Student: The target is a DUF167 domain-containing protein from Pirellulaceae.

Target sequence: MIEVAVHAKPGASKNVVGGTHDGRLQVRVTAPADKGKANAAIRKVLGKALSIPPSSIELISGATSRQKRFAIDADAQTADRIQNELQRLMTSG

Starting antibody Fv, numbered sequentially along each chain: VH: EVQLVESGGGLVQPGGSLRLSCAASGYTSLDYSSHWVRQAPGKGLEWIGGINLYDGETIFSPKFKGRFTISADTSKNTAYLQMNSLRAEDTAVYYCARVVEYHAFQYWGQGTLVTVSS VL: DIQMTQSPSSLSASVGDRVTITCRASSSYNSNFLHWYQQKPGKAPKLLIYSVSNLQSGVPSRFSGSRSGTDFTLTISSLQPEDFATYYCQQYQIGPKQFTFGQGTKVEIK

The two are predicted to dock like this:
Amino acid sequence: MIEVAVHAKPGASKNVVGGTHDGRLQVRVTAPADKGKANAAIRKVLGKALSIPPSSIELISGATSRQKRFAIDADAQTADRIQNELQRLMTSG
Amino acid sequence: EVQLVESGGGLVQPGGSLRLSCAASGYTSLDYSSHWVRQAPGKGLEWIGGINLYDGETIFSPKFKGRFTISADTSKNTAYLQMNSLRAEDTAVYYCARVVEYHAFQYWGQGTLVTVSS
Amino acid sequence: DIQMTQSPSSLSASVGDRVTITCRASSSYNSNFLHWYQQKPGKAPKLLIYSVSNLQSGVPSRFSGSRSGTDFTLTISSLQPEDFATYYCQQYQIGPKQFTFGQGTKVEIK
């Protein structure tokens, strides 16, 4: 199980995962700041960026905050790949 | 300080229906999910289901799906458990509880007793 | 579905004893959403430890949690009079979105 700290930017012009804000992976989504809509969009965008199903990603804190934390359900074989992808995404900027 | 108060428990006949309420005070964030957990006399804790307050999504233990429903009125900071087709084995103390983070039940009410008996 | 089996179902102990309670998952379990609760008679459960080993605010440091594979352990290093209660583990699994409690362990005065 992997945890990722996210800085969310709802209402953006496009969906983008990458860069860092205050030590958090930056995630922009076009979905509005309406809490459930942005959270669902973030799971989809992260799933696409990490090549994992959105159902393996769950919000664990910050449902109504821009500072969010997600858990990713991953076996040992995929955990190293996901950690490497997250590191690359955080340095893309 | 978050406080949860259950109400609506009581004596009901088999086949009857009952609606429980869980009113929250002291904190009004929609970050929480609201859950129902029951405990039959002398028995352990049993999760029934829950509702995410920020989007209204519900989840249920397969055991209770179809007989029980969960709803919330966030303007009143209140969650509800509607119980239908009640049986003697549904006799229990019913707790409401809130998940804040990590899918742990951080806040609990004191419980309301439901007795299903002829 | 993941089932959680607690052992022992009950135990008798004296003040000052070290107490260990185990919660075992029924199959491979790769989640850290495993939590411990204390319940005294006539009272609601109280969260003690969340996510395996994190002490909830206000909980004494004599309580600790650990994991080895699918075995999760609650330890009370030196049992106090107020610790005589029933203890429950609870898991959550991503995917199924299911919450499951162990059967409970009653800790009684010897």

Tutor: Nothing here is measured; the structures and outcomes are all computed predictions.

Student: True or false: light-chain K97N is predicted to make the antibody a weaker binder.

Tutor: True, it is predicted to be far weaker. The lysine, in CDR-L3, only grazes target E58, yet with asparagine the antibody has no reliable placement on the target. Losing a positive charge near that glutamate may matter, but so faint a contact does not explain so large a loss.

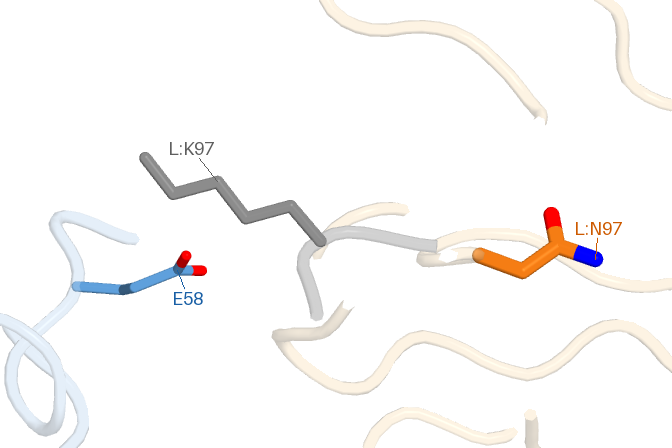
Light-chain K97N near target E58, overlaid on the earlier pose, with the old side chain gray, the new one orange and target residues blue. Throughout, dashed lines are the polar contacts of just the one model drawn; a bond that most other predictions lack is treated as absent in the text.

Student: Does heavy-chain Y102H disrupt association with the target?

Tutor: Yes, predicted association is severely disrupted. This CDR-H3 tyrosine lies against target I60, on a strand, and their backbones share a hydrogen bond. Histidine could in principle keep that bond, but no convincing complex emerges, which suggests that the larger, less polar ring helps seat the loop.

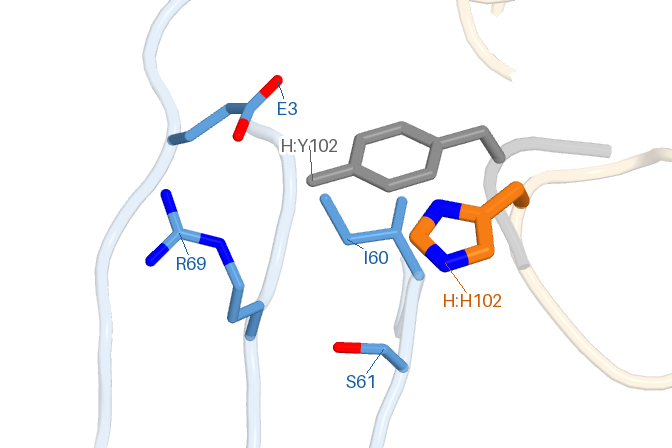
Heavy-chain Y102H with target E3, I60, S61 and R69.

Student: Do heavy-chain L30M and light-chain Y92V together make the antibody stickier?

Tutor: No, it is predicted to be far less sticky. Heavy-chain L30, in CDR-H1, just brushes target T64, while light-chain Y92, in CDR-L3, rests against target E58 and hydrogen-bonds to it. With both replaced, the binding mode is uncertain. Valine lacks tyrosine's reach and hydroxyl, making it the likelier cause, though this design cannot separate the two.

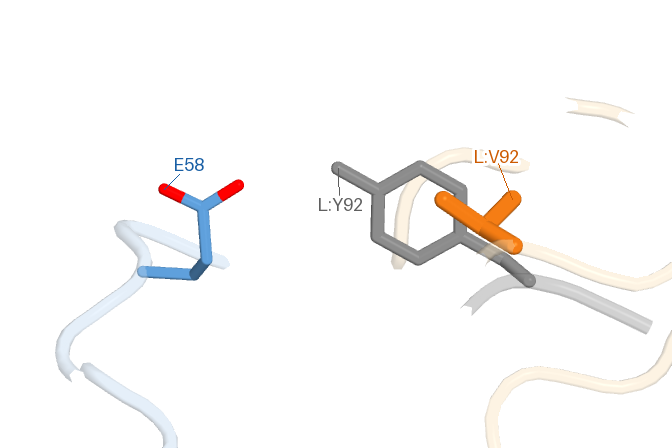
Light-chain Y92V with target E58.

Student: Is the version with heavy-chain D31Y and Y102Q a better binder than the best design so far?

Tutor: No, it is predicted to be poorer than the starting design, which still leads. In CDR-H1, D31 hydrogen-bonds to target T64 and to the backbone of A63 and T64, whereas tyrosine finds no lasting contact. Heavy-chain Q102 keeps the backbone bond to target I60 but loses the packing, and light-chain N32 comes off target M1. Either replacement could be responsible.

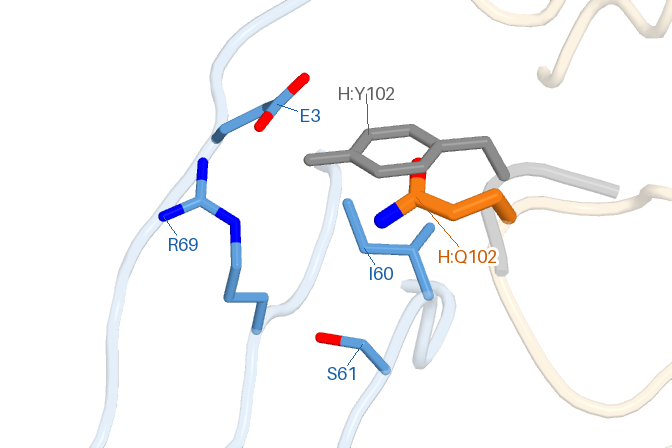
Heavy-chain Y102Q with target E3, I60, S61 and R69.

Student: Does heavy-chain L30V weaken or strengthen binding?

Tutor: Neither; predicted binding is about steady. Valine skims target T64 much as leucine does, so this position seems to tolerate a shorter hydrophobic side chain. Heavy-chain Y54 loses its contact with target A63 at no evident cost. The starting design stays.

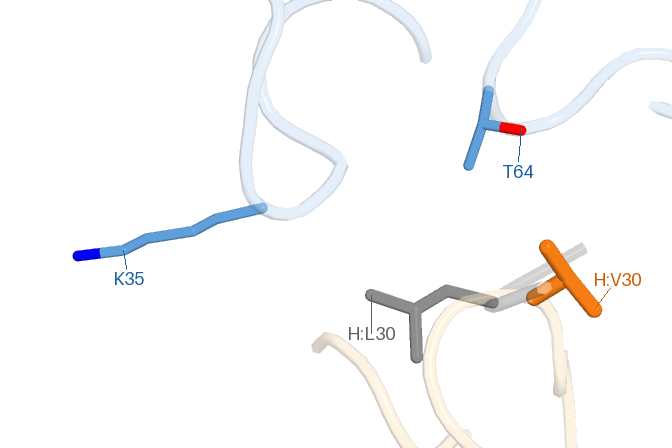
Heavy-chain L30V with target K35 and T64.

Student: Does the light-chain Y92L variant still hold onto the target as well as before?

Tutor: No, its predicted hold is far poorer. Leucine cannot supply tyrosine's hydrogen bond to target E58, and the antibody finds no dependable fit. This time the replacement stands alone. Along with the earlier valine, it suggests that a plain hydrophobic side chain is insufficient beside this glutamate.

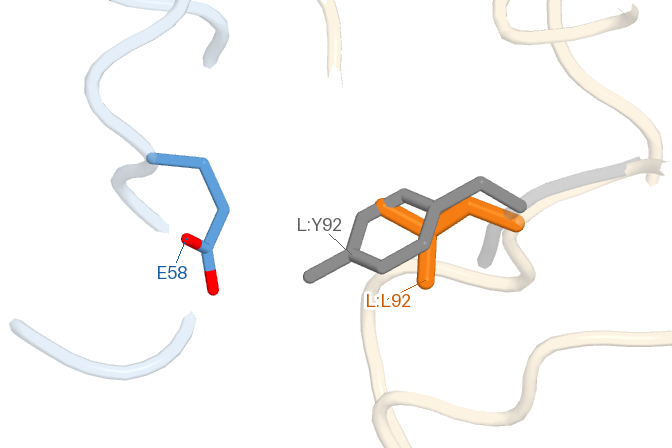
Light-chain Y92L with target E58.

Student: True or false: heavy-chain L30F with light-chain G95R makes a weaker binder.

Tutor: False, it is predicted to be stronger, and both replacements carry forward. The CDR-L3 glycine has no consistent contact, whereas arginine lies against target S56 and D73, forming a salt bridge with D73 and a hydrogen bond to its backbone. The phenylalanine settles onto target T64.

Elsewhere, heavy-chain Y32 meets target L59, and heavy-chain H103 now leans on target E58 while moving its hydrogen bond from E58 to the L59 backbone. Light-chain N32 leaves target M1. The new charge pair is a plausible explanation, but neither replacement can take sole credit.

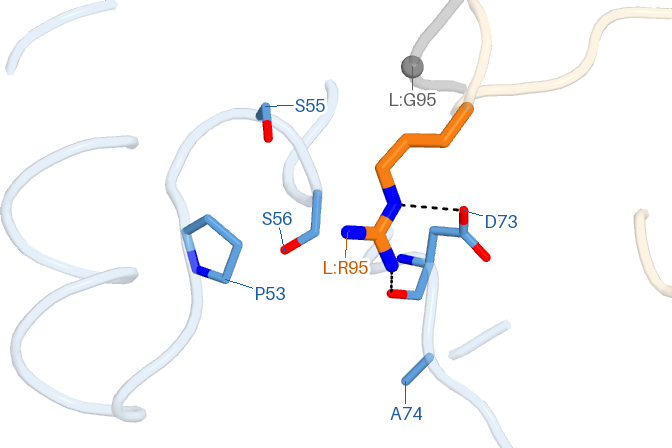
Light-chain G95R with target P53, S55, S56, D73 and A74.

Student: Does heavy-chain Y54V disrupt this new design's association with the target?

Tutor: Yes, modelled association suffers. The CDR-H2 tyrosine spans target K35 and G36, in a helix, and A63, in a loop. Valine hardly reaches G36, and heavy-chain Y32 also slips off target L59. A small branched side chain seems unable to cover this patch.

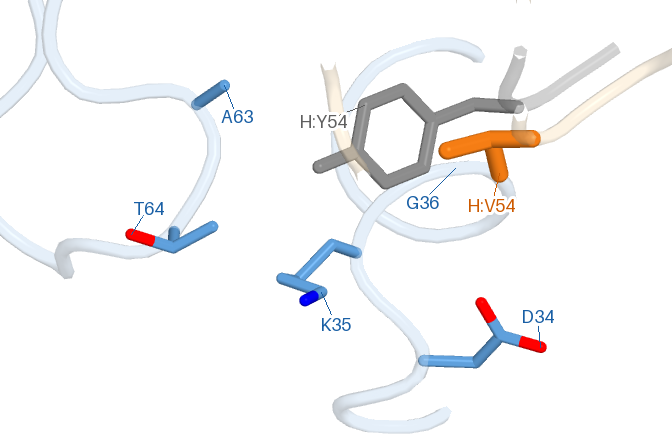
Heavy-chain Y54V with target D34, K35, G36, A63 and T64.

Student: Does heavy-chain Y54D make the antibody stickier?

Tutor: No, it is expected to be less sticky. Aspartate stays against target K35 but gives up G36 and A63. An acid beside a lysine might look attractive, yet no salt bridge appears, so there is probably little to offset the missing ring.

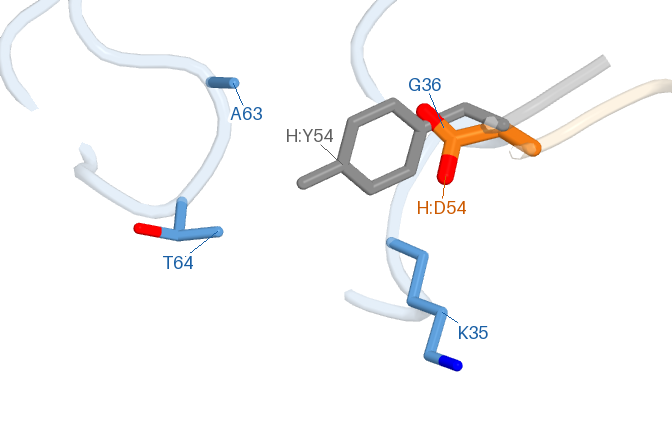
Heavy-chain Y54D with target K35, G36, A63 and T64.

Student: Is the light-chain R95N version a better binder than the best design so far?

Tutor: No, it is predicted to be poorer. Asparagine only brushes target D73, losing the salt bridge, the backbone hydrogen bond and the contact with S56. Heavy-chain H103 also loses its bond to target L59, although heavy-chain Y102 gains one to target R69. This single replacement supports a role for arginine itself, probably through its length and charge.

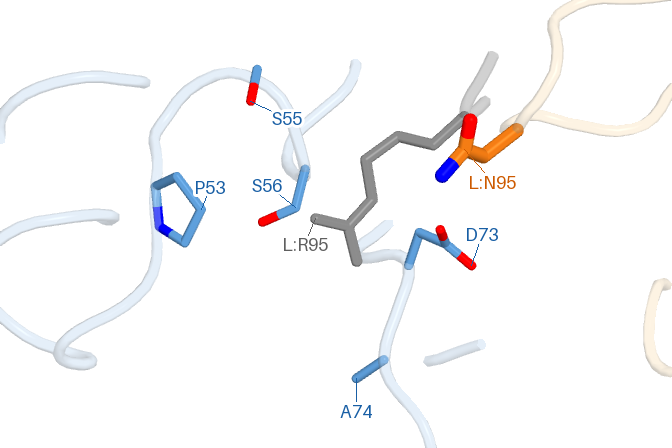
Light-chain R95N with target P53, S55, S56, D73 and A74.

Student: Do heavy-chain F30L and E101S together weaken or strengthen binding?

Tutor: They weaken predicted binding. Leucine returns to a marginal contact with target T64, while serine, in CDR-H3, sits against target S61 as the glutamate does. Heavy-chain D31 gains packing with target A63 and bonds to the A63 and T64 backbone, but heavy-chain Y32 and H103 both lose their contacts with target L59. Those strand contacts may outweigh the loop contacts, though the effects of the two replacements remain entangled.

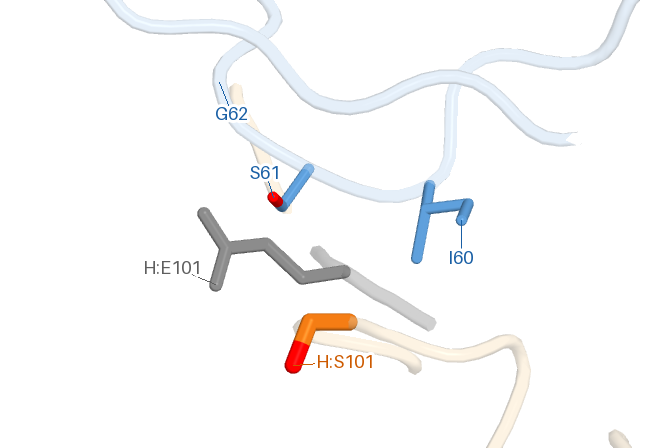
Heavy-chain E101S with target I60, S61 and G62.

Student: Does the heavy-chain Y54E variant hold on as well as the best design so far?

Tutor: No, it is predicted to hold on less well. Glutamate keeps contact with target G36 and adds a hydrogen bond to N39, but lets go of K35 and A63. Like valine and aspartate, it covers less than tyrosine does, which suggests that breadth matters more here than one added bond.

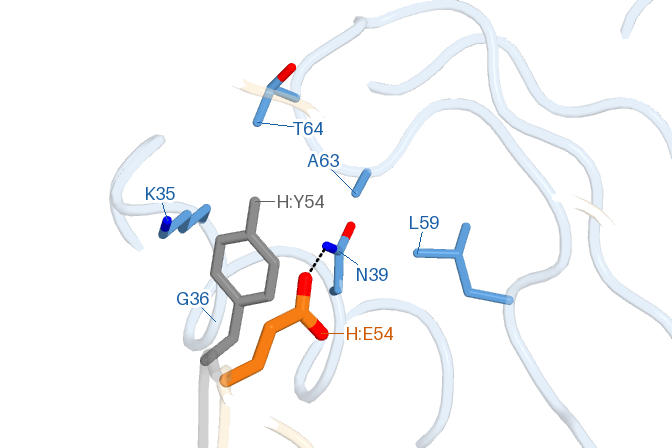
Heavy-chain Y54E with target K35, G36, N39 and A63.

Student: True or false: light-chain I94V makes a weaker binder.

Tutor: True, predicted binding is far weaker. This CDR-L3 isoleucine nestles against target E58, A71 and D73, and with valine no trustworthy bound arrangement emerges. Only one methylene group is removed, so the fit here appears exacting, though the contacts alone hardly foretell a loss this large.

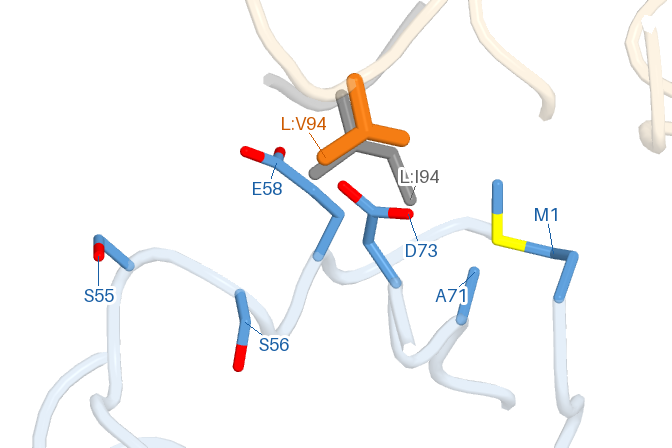
Light-chain I94V with target S56, E58, A71 and D73.

Student: Does heavy-chain F30Q disrupt association?

Tutor: No, predicted association improves, and glutamine joins the best design so far. Phenylalanine presses against target T64, whereas glutamine only grazes it, so the contacts do not explain the gain. A polar side chain may simply suit this peripheral position better than the hydrophobic ones.

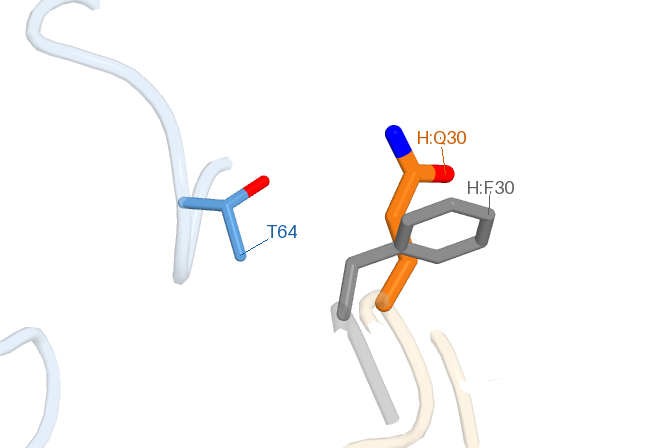
Heavy-chain F30Q with target T64.

Student: Does light-chain F33L make that design stickier?

Tutor: Yes, it is predicted to be stickier, and the replacement is kept. In CDR-L1, phenylalanine touches target M1, I60 and A71; leucine retains M1 and I60. Meanwhile, target S61 gains a hydrogen bond from heavy-chain E101 and packing from heavy-chain Y102. The smaller hydrophobic side chain may let CDR-H3 settle more closely along the strand.

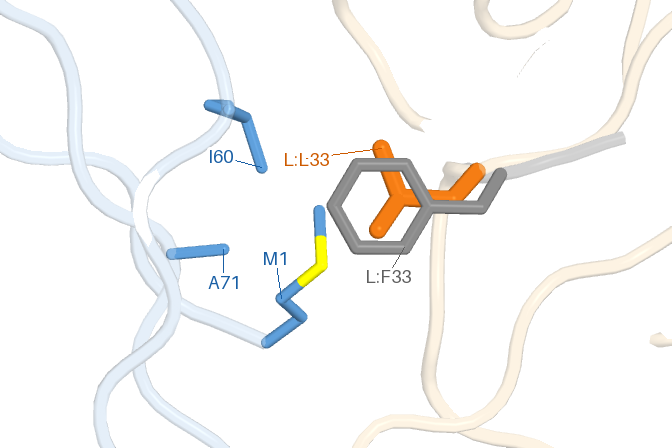
Light-chain F33L with target M1, I60 and A71.

Student: Is the light-chain I94L version a better binder than the best design so far?

Tutor: No, it is predicted to be poorer. Leucine keeps isoleucine's contacts with target S56, E58 and D73 but misses A71, and light-chain R95 comes away from target S55. There are apparent compensations: heavy-chain Y102 meets target R69, light-chain S31 meets target M1, and light-chain K97 no longer sits near the like-charged target R43. Since leucine and isoleucine are the same size, shape probably matters as well as bulk.

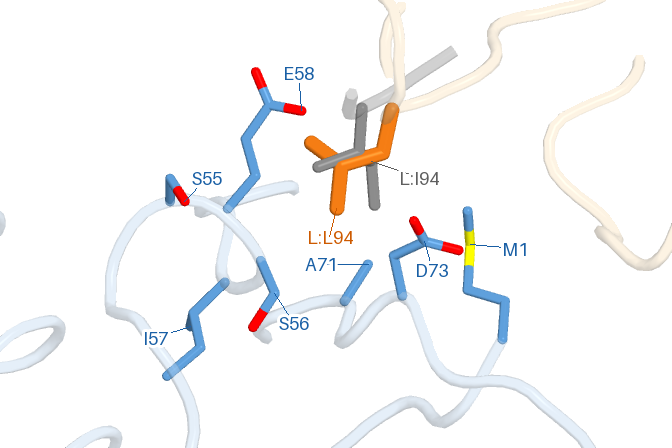
Light-chain I94L with target S55, S56, E58, A71 and D73.

Student: Which design is best overall?

Tutor: The one carrying heavy-chain L30Q with light-chain F33L and G95R. It is predicted to bind far better than the start, with a confidently modelled interface.

Its sequence: VH: EVQLVESGGGLVQPGGSLRLSCAASGYTSQDYSSHWVRQAPGKGLEWIGGINLYDGETIFSPKFKGRFTISADTSKNTAYLQMNSLRAEDTAVYYCARVVEYHAFQYWGQGTLVTVSS VL: DIQMTQSPSSLSASVGDRVTITCRASSSYNSNLLHWYQQKPGKAPKLLIYSVSNLQSGVPSRFSGSRSGTDFTLTISSLQPEDFATYYCQQYQIRPKQFTFGQGTKVEIK

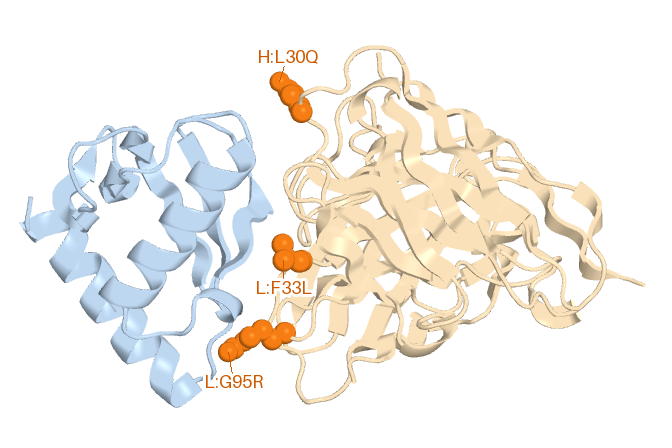
The final complex, with the target pale blue, the antibody pale orange and side chains that differ from the start as orange spheres.

Student: What does this target want from a binder?

Tutor: The predictions favor a close fit along the target strand from E58 to S61. Heavy-chain Y102 pairs with the I60 backbone and adds ring packing, supported by heavy-chain E101, H103 and Y32. Light-chain Y92 offers target E58 a ring and a hydrogen bond.

Around that strand, they favor isoleucine at light-chain 94, reaching target A71, and a long, positive arginine at light-chain 95, facing target D73. Leucine suits light-chain 33 better than phenylalanine against target M1 and I60. Heavy-chain 54 does best with a broad tyrosine across target K35 and A63, and heavy-chain 30 with glutamine, for reasons that remain unclear.

The predictions argue against trading the tyrosines at heavy-chain 54 and 102 or light-chain 92 for smaller residues, reshaping light-chain I94 even subtly, or putting asparagine in place of light-chain R95 or K97.